Mutating a nanobody against a stress responsive alpha-beta barrel protein

The binder covers a largely helical surface, along with a neighbouring loop and strand, on a stress responsive alpha-beta barrel domain-containing protein from Sphingomonadaceae. It is a 120-residue nanobody, numbered sequentially along its chain. All structures and outcomes here are model predictions, and none has been tested at the bench.

Target: MTTTPLQAAHTAVACWKLNEDNTEAHAAELSGAIEAQIDIPGVVAVEHGPRIAAVDWEGPDKDFDYAMIVRFADLQSVRAYPSHPLHQQLIGTIFYVGDGEVRWYWLDC

Starting nanobody: QVQLQESGGGLVQPGGSLRLSCAASGSDFSLLIYGWYRQDPGKGRELVALITPDGTTFYAGSVKGRFTISRDNAKNTVYLEMSSLKPEDTAVYYCNALDFGPPGRFPQFWGQGTQVTVSS

The two are predicted to dock like this:
Amino acid sequence: MTTTPLQAAHTAVACWKLNEDNTEAHAAELSGAIEAQIDIPGVVAVEHGPRIAAVDWEGPDKDFDYAMIVRFADLQSVRAYPSHPLHQQLIGTIFYVGDGEVRWYWLDC
Amino acid sequence: QVQLQESGGGLVQPGGSLRLSCAASGSDFSLLIYGWYRQDPGKGRELVALITPDGTTFYAGSVKGRFTISRDNAKNTVYLEMSSLKPEDTAVYYCNALDFGPPGRFPQFWGQGTQVTVSS
């Protein structure tokens, strides 16, 4: 049996807090920087959004305000990602609009 | 481990200039994001400026156009050039380093702080 490999083989999930006094311009800068990750070689998908406030019951982690999901074609792309200028600019933007505490989760999918 | 030591703080009149320095040791200086933060008594630390390894800079709106962050990889030193200083810039200024560390973690390291006072 022959199957076509998925376009994405690895996934990063990143979560962080936002400053309470961010403006709409700050939100636009963050959205733009996240969406620019698609231009990094080997990034095949980018999704992002705020935490759902209605998920308020005990159990779920609520110690973040915003998250992104980045999907990669291969492990080589994952290894090259931290040093790419667009990723570094995103990290600078996250520190500008938030508290600088980013939690990362890396998945084989 | 990264160790950071700030210097250059002091008393300056409104409209004056000051240069802060942050000497870094204990890691590869060229690979880190560096920043300056400041803190009023009783409040959290406020970001002032950041500089990435590739030289991209970010500034708080209140200091943009007056402050310049730079890095000298040969001297393992980060600078904050402050001009047109205002009484509102009075604070303890902290150097910060962000290490990319193990994948998915961004440990932060802080200096001890240097006082800047803008007063006539």

At the start, the binder's CDR2 lies along the helical stretch of target Q88, Q89, G92 and T93. I33 in CDR1 meets target I91, framework L47 meets target Y96, and CDR3 reaches from the helix across to target V102 and W104. Each mutant is built on the working design, the best so far, and compared with it.

The first mutant combines T52I in CDR2 with G101W in CDR3. T52 rests against target Q88, while G101 has no steady contact. Relative to the starting design, the pair makes a better predicted binder, and both mutations are kept. I52 now packs on target Q89, and W101 has no steady partner. Isoleucine may suit the glutamine's aliphatic stem, but neither mutation can be credited alone.

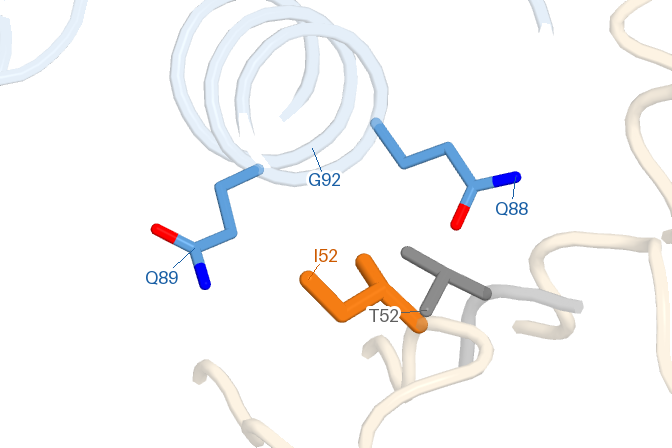
T52I beside target Q88, Q89 and G92, with the old side chain gray, the new one orange and target residues blue. Here and below, any dashes link polar atoms that lie close in one sampled model; the discussion ignores those that don't recur across predictions.

Next come the reversion I52T and, in CDR3, P103S. I52 touches target Q89, and P103 sits on target P82. Given these mutations, the variant is expected to roughly equal the working design in binding, so neither is adopted. T52 only grazes target Q88 and G92, S103 has no steady contact, and binder F100 loses target I91. Binder W101 picks up P82, which may offset those losses.

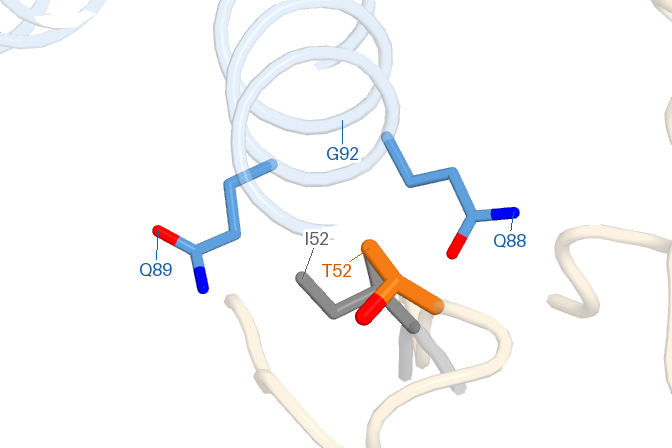
I52T with target Q88, Q89 and G92.

L50F in CDR2 is combined with L98F and F106M in CDR3. L50 covers target G92, F95 and Y96, L98 meets F95, and F106 lies against target H87, I91 and W104. This mutant looks like a step backward in predicted binding and is dropped. It cannot be placed reliably on the target. Two added rings may crowd F95, or methionine may fill the old ring's space poorly.

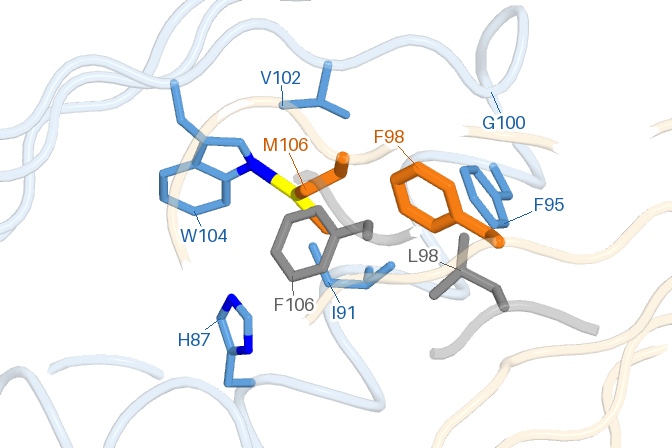
F106M and L98F with target H87, I91, F95, G100, V102 and W104.

F58D in CDR2 is paired with L98Y. F58 spans target G92, T93 and Y96, and L98 leans on target F95. Carrying both, the modelled complex appears far less stable than the working design's. Its pose is uncertain, so any explanation is tentative, but both mutations bring polar groups to a mostly nonpolar patch.

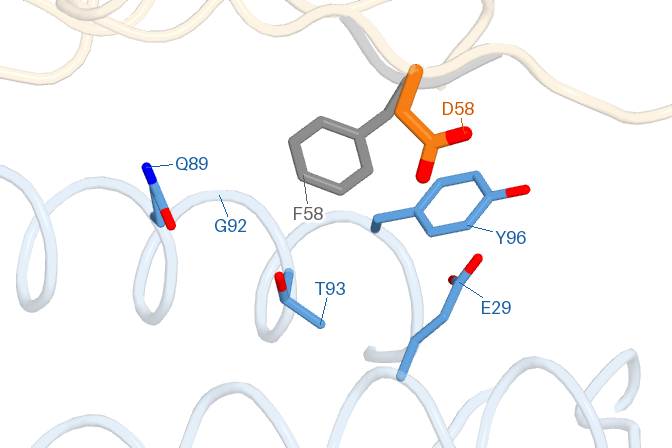
F58D, laid onto the earlier design's pose, with target E29, Q89, G92, T93 and Y96.

I33Q, P53N and F58V follow. I33 touches target I91, P53 in CDR2 touches target Q88, and F58 covers target G92, T93 and Y96. The variant shows greatly reduced predicted binding and is set aside. No trustworthy pose emerges. Valine offers less surface than a ring, and the two amides replace nonpolar side chains, so any of the three could contribute.

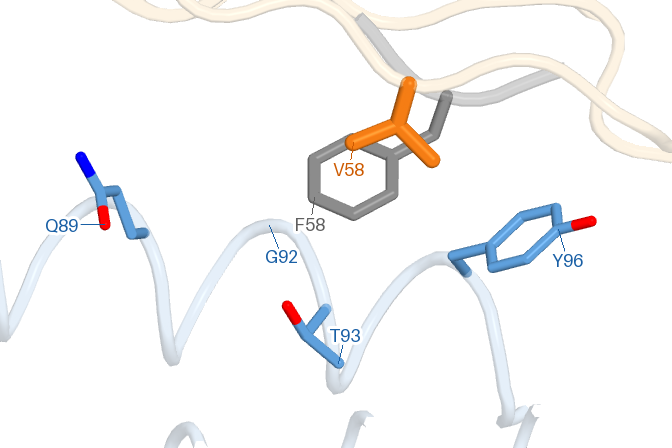
F58V with target Q89, G92, T93 and Y96.

I33E is tried with D54V in CDR2. I33 sits against target I91, and D54 hydrogen-bonds to target Q89. The predicted interface is likely worse than that of the working design, which stays. The binding geometry is unresolved, though valine's side chain cannot hydrogen-bond, and a glutamate beside I91 would probably be costly to bury.

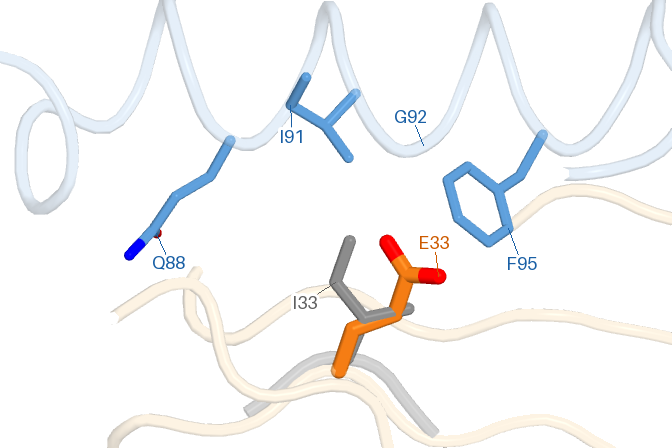
I33E with target Q88, I91, G92 and F95.

L50D and F58W alter two CDR2 residues that share target G92 and Y96, with L50 also reaching F95 and F58 reaching T93. Relative to the working design, the pair makes a poorer predicted binder and is not kept. There is no dependable pose. A charge against the aromatic rings could be responsible, as could the larger tryptophan.

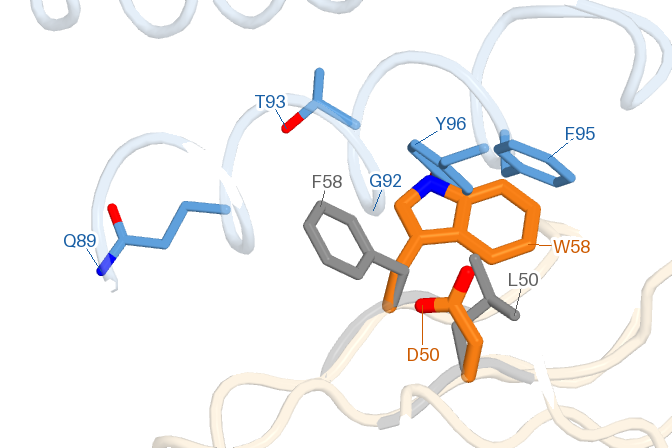
F58W and L50D, laid onto the earlier design's pose, with target Q89, G92, T93, F95 and Y96.

F58W is then made alone, replacing the ring over target G92, T93 and Y96. Given this mutation, the variant is expected to surpass the working design in binding, and it takes over. W58 retains all three contacts and adds a hydrogen bond to target E29. Glycine leaves room on a helix for a broad ring, and the indole NH supplies a donor that phenylalanine lacks. This points to L50D as the liability in the previous mutant.

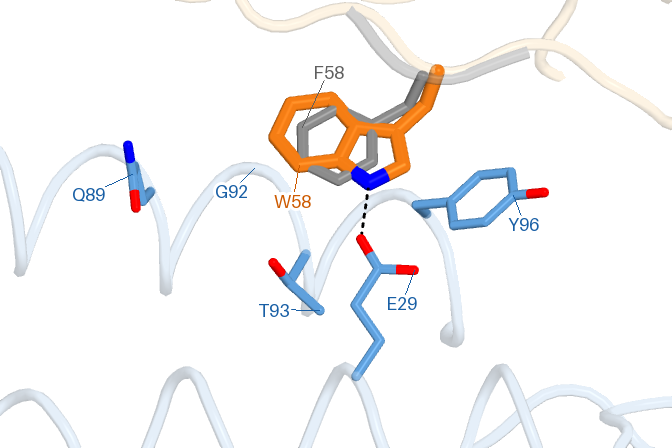
F58W with target E29, Q89, G92, T93 and Y96.

I33P is combined with G104L in CDR3. I33 contacts target I91, while binder G104 only brushes target W104 and W106. The mutant looks like a large step backward in predicted binding and is discarded. Without a reliable pose, contacts cannot explain this, although introducing proline and removing glycine could each distort a loop.

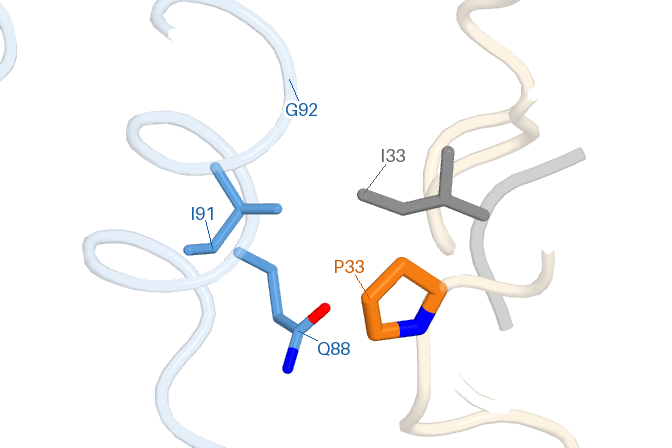
I33P with target Q88, I91 and G92.

D54R replaces the aspartate that hydrogen-bonds to target Q89. Carrying it, the modelled complex appears far less stable than the working design's, so D54 stays. R54 packs on target P85 and the hydrogen bond is gone. A short acceptor seems to suit this spot much better than a long, positive side chain.

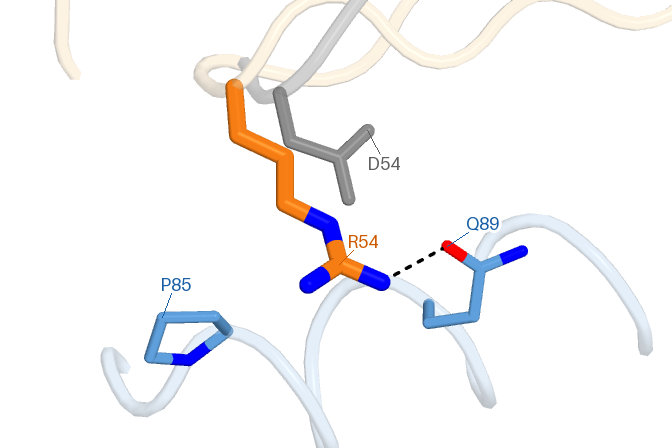
D54R with target P85 and Q89.

D54P comes with W58L. D54 bonds to target Q89, while W58 bonds to target E29 and covers G92, T93 and Y96. The variant shows sharply reduced predicted binding and is rejected. Its placement is uncertain, but neither new side chain can hydrogen-bond, and leucine lacks the indole's flat face.

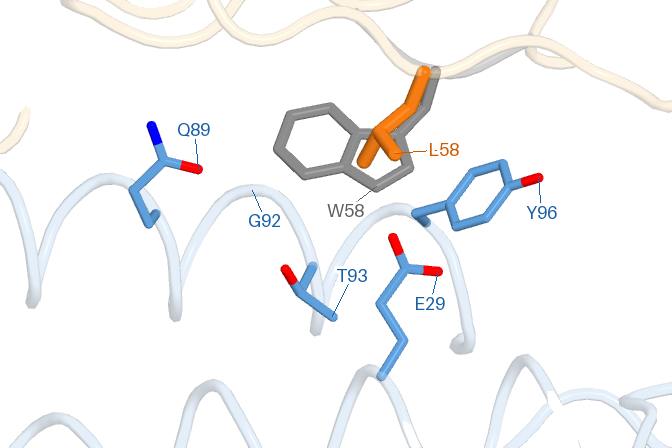
W58L with target E29, Q89, G92, T93 and Y96.

L31I and I33M both fall in CDR1. L31 has no steady contact, and I33 rests on target I91. The predicted interface is likely far better than that of the working design, and both mutations are carried forward. I31 lightly touches target Q88, and M33 packs on F95 instead of I91. Flexible, nonpolar methionine may fit against the ring more readily, though its share is not isolated.

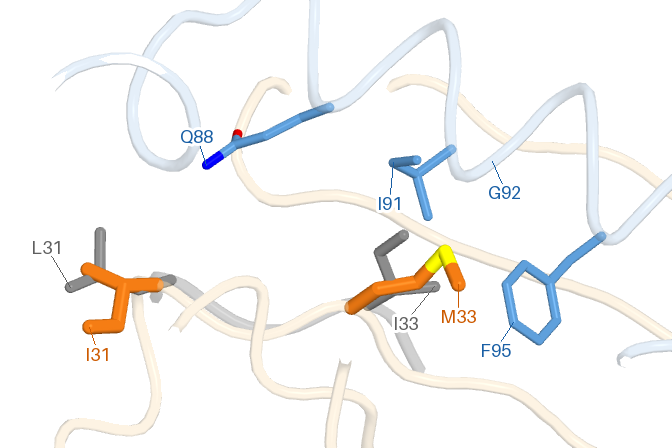
I33M and L31I with target Q88, I91, G92 and F95.

I52T returns alongside F100Q and G104S in CDR3. I52 now contacts target Q88 and Q89, F100 contacts target P82, Q88 and I91, and G104 skims target W104 and W106. Relative to the working design, these mutations make a much poorer predicted binder and are dropped. No pose is convincing. Since I52T was tolerated in an earlier combination, suspicion leans toward the CDR3 changes.

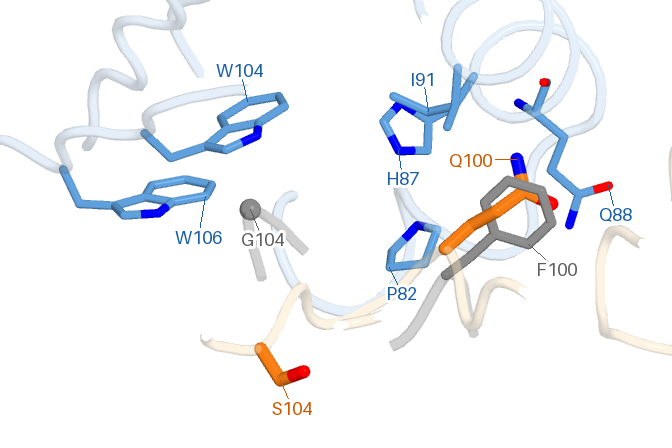
F100Q and G104S, laid onto the earlier design's pose, with target P82, H87, Q88, I91, W104 and W106.

L50D is paired with F100Q. L50 sits against target F95 and Y96, and F100 against target P82, Q88 and I91. Given both, the variant is expected to fall far short of the working design in binding. The pose is again unresolved. Each mutation makes a hydrophobic contact polar, which plausibly weakens packing at two sites.

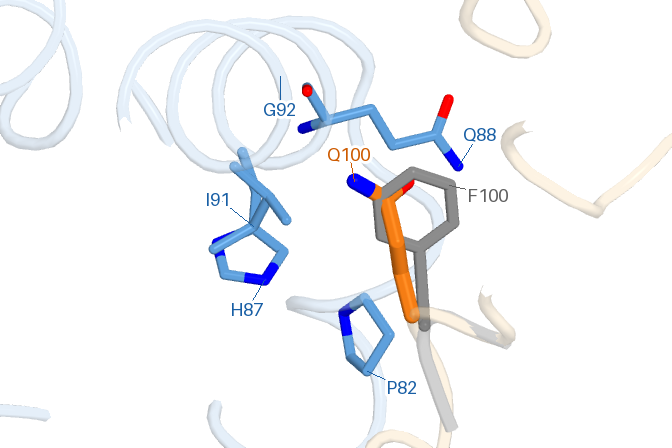
F100Q, laid onto the earlier design's pose, with target P82, H87, Q88, I91 and G92.

F100Y adds a hydroxyl to the ring that meets target P82, Q88 and I91. In predicted binding this mutant looks like a wash, and F100 stays. Y100 keeps the same three partners, suggesting that the ring does the work and the hydroxyl adds little.

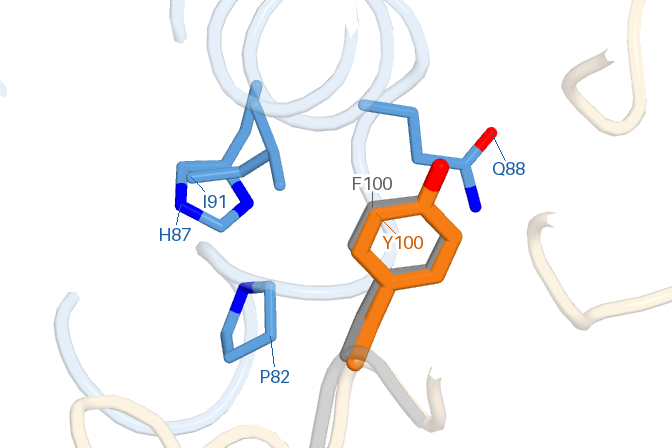
F100Y with target P82, H87, Q88 and I91.

Y59K in CDR2 is combined with P103M and G104D in CDR3. The Y59 backbone hydrogen-bonds to target Y96, P103 packs on target P82 and W106, and G104 grazes target W104 and W106. Carrying all three, the modelled complex appears more stable than the working design's, and they are kept. K59 makes only slight contact with Y96, as M103 does with the two tryptophans. Binder D104 forms a backbone-to-backbone hydrogen bond with target W104, binder W58 gains target Q89, and binder F106 gains target F95 and V102. CDR3 may be settling more closely against the strand, but no single mutation can be credited.

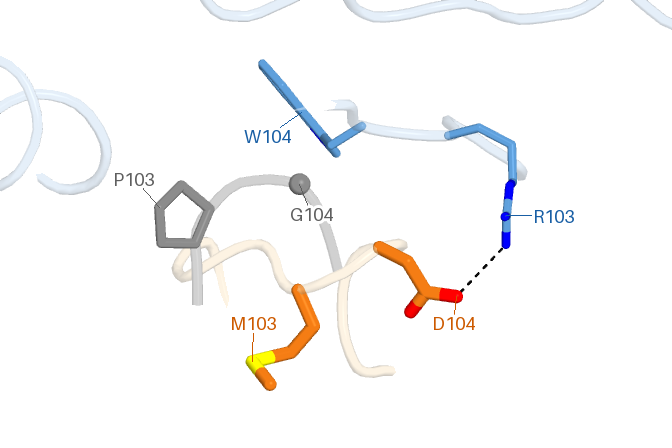
P103M and G104D, with the old binder laid onto the new pose, beside target R103 and W104.

This mutant is the best overall, with a confidently modelled interface and far better predicted binding than the start. It carries L31I, I33M, T52I, F58W, Y59K, G101W, P103M and G104D.

Final nanobody: QVQLQESGGGLVQPGGSLRLSCAASGSDFSILMYGWYRQDPGKGRELVALIIPDGTTWKAGSVKGRFTISRDNAKNTVYLEMSSLKPEDTAVYYCNALDFWPMDRFPQFWGQGTQVTVSS

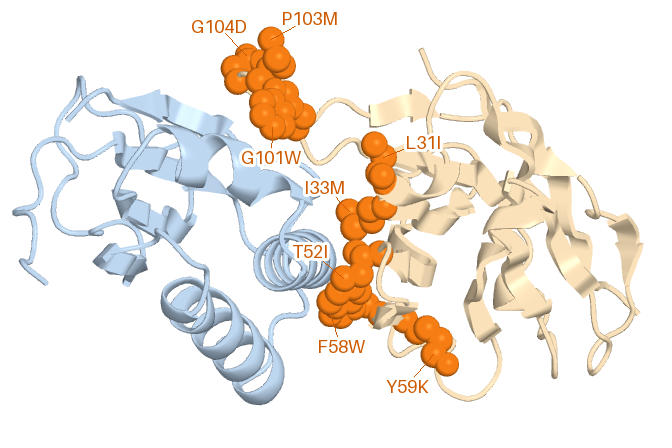
The whole final complex, with the target pale blue, the binder pale orange and side chains that differ from the start as orange spheres.

The predictions favor nonpolar cover for target F95 and Y96, supplied by binder M33, L47, L50 and L98, with I52 and P53 against the helix's glutamines. They favor tryptophan at binder 58, lying over target G92 and bonding to E29, and aspartate at binder 54 for target Q89. In CDR3 they favor phenylalanine or tyrosine at 100, against target P82 and I91, and retain F106 between helix and strand. Binder W101 ends up on target R79 and P82, while the D104 backbone bond and a salt bridge from binder R105 to target E101 provide polar contacts.

The predictions argue against arginine at binder 54 and aspartate at 50. More tentatively, because these changes came in combinations, they disfavor polar residues or proline at 33, smaller side chains at 58, aromatic rings at 98 and loss of the ring at 100.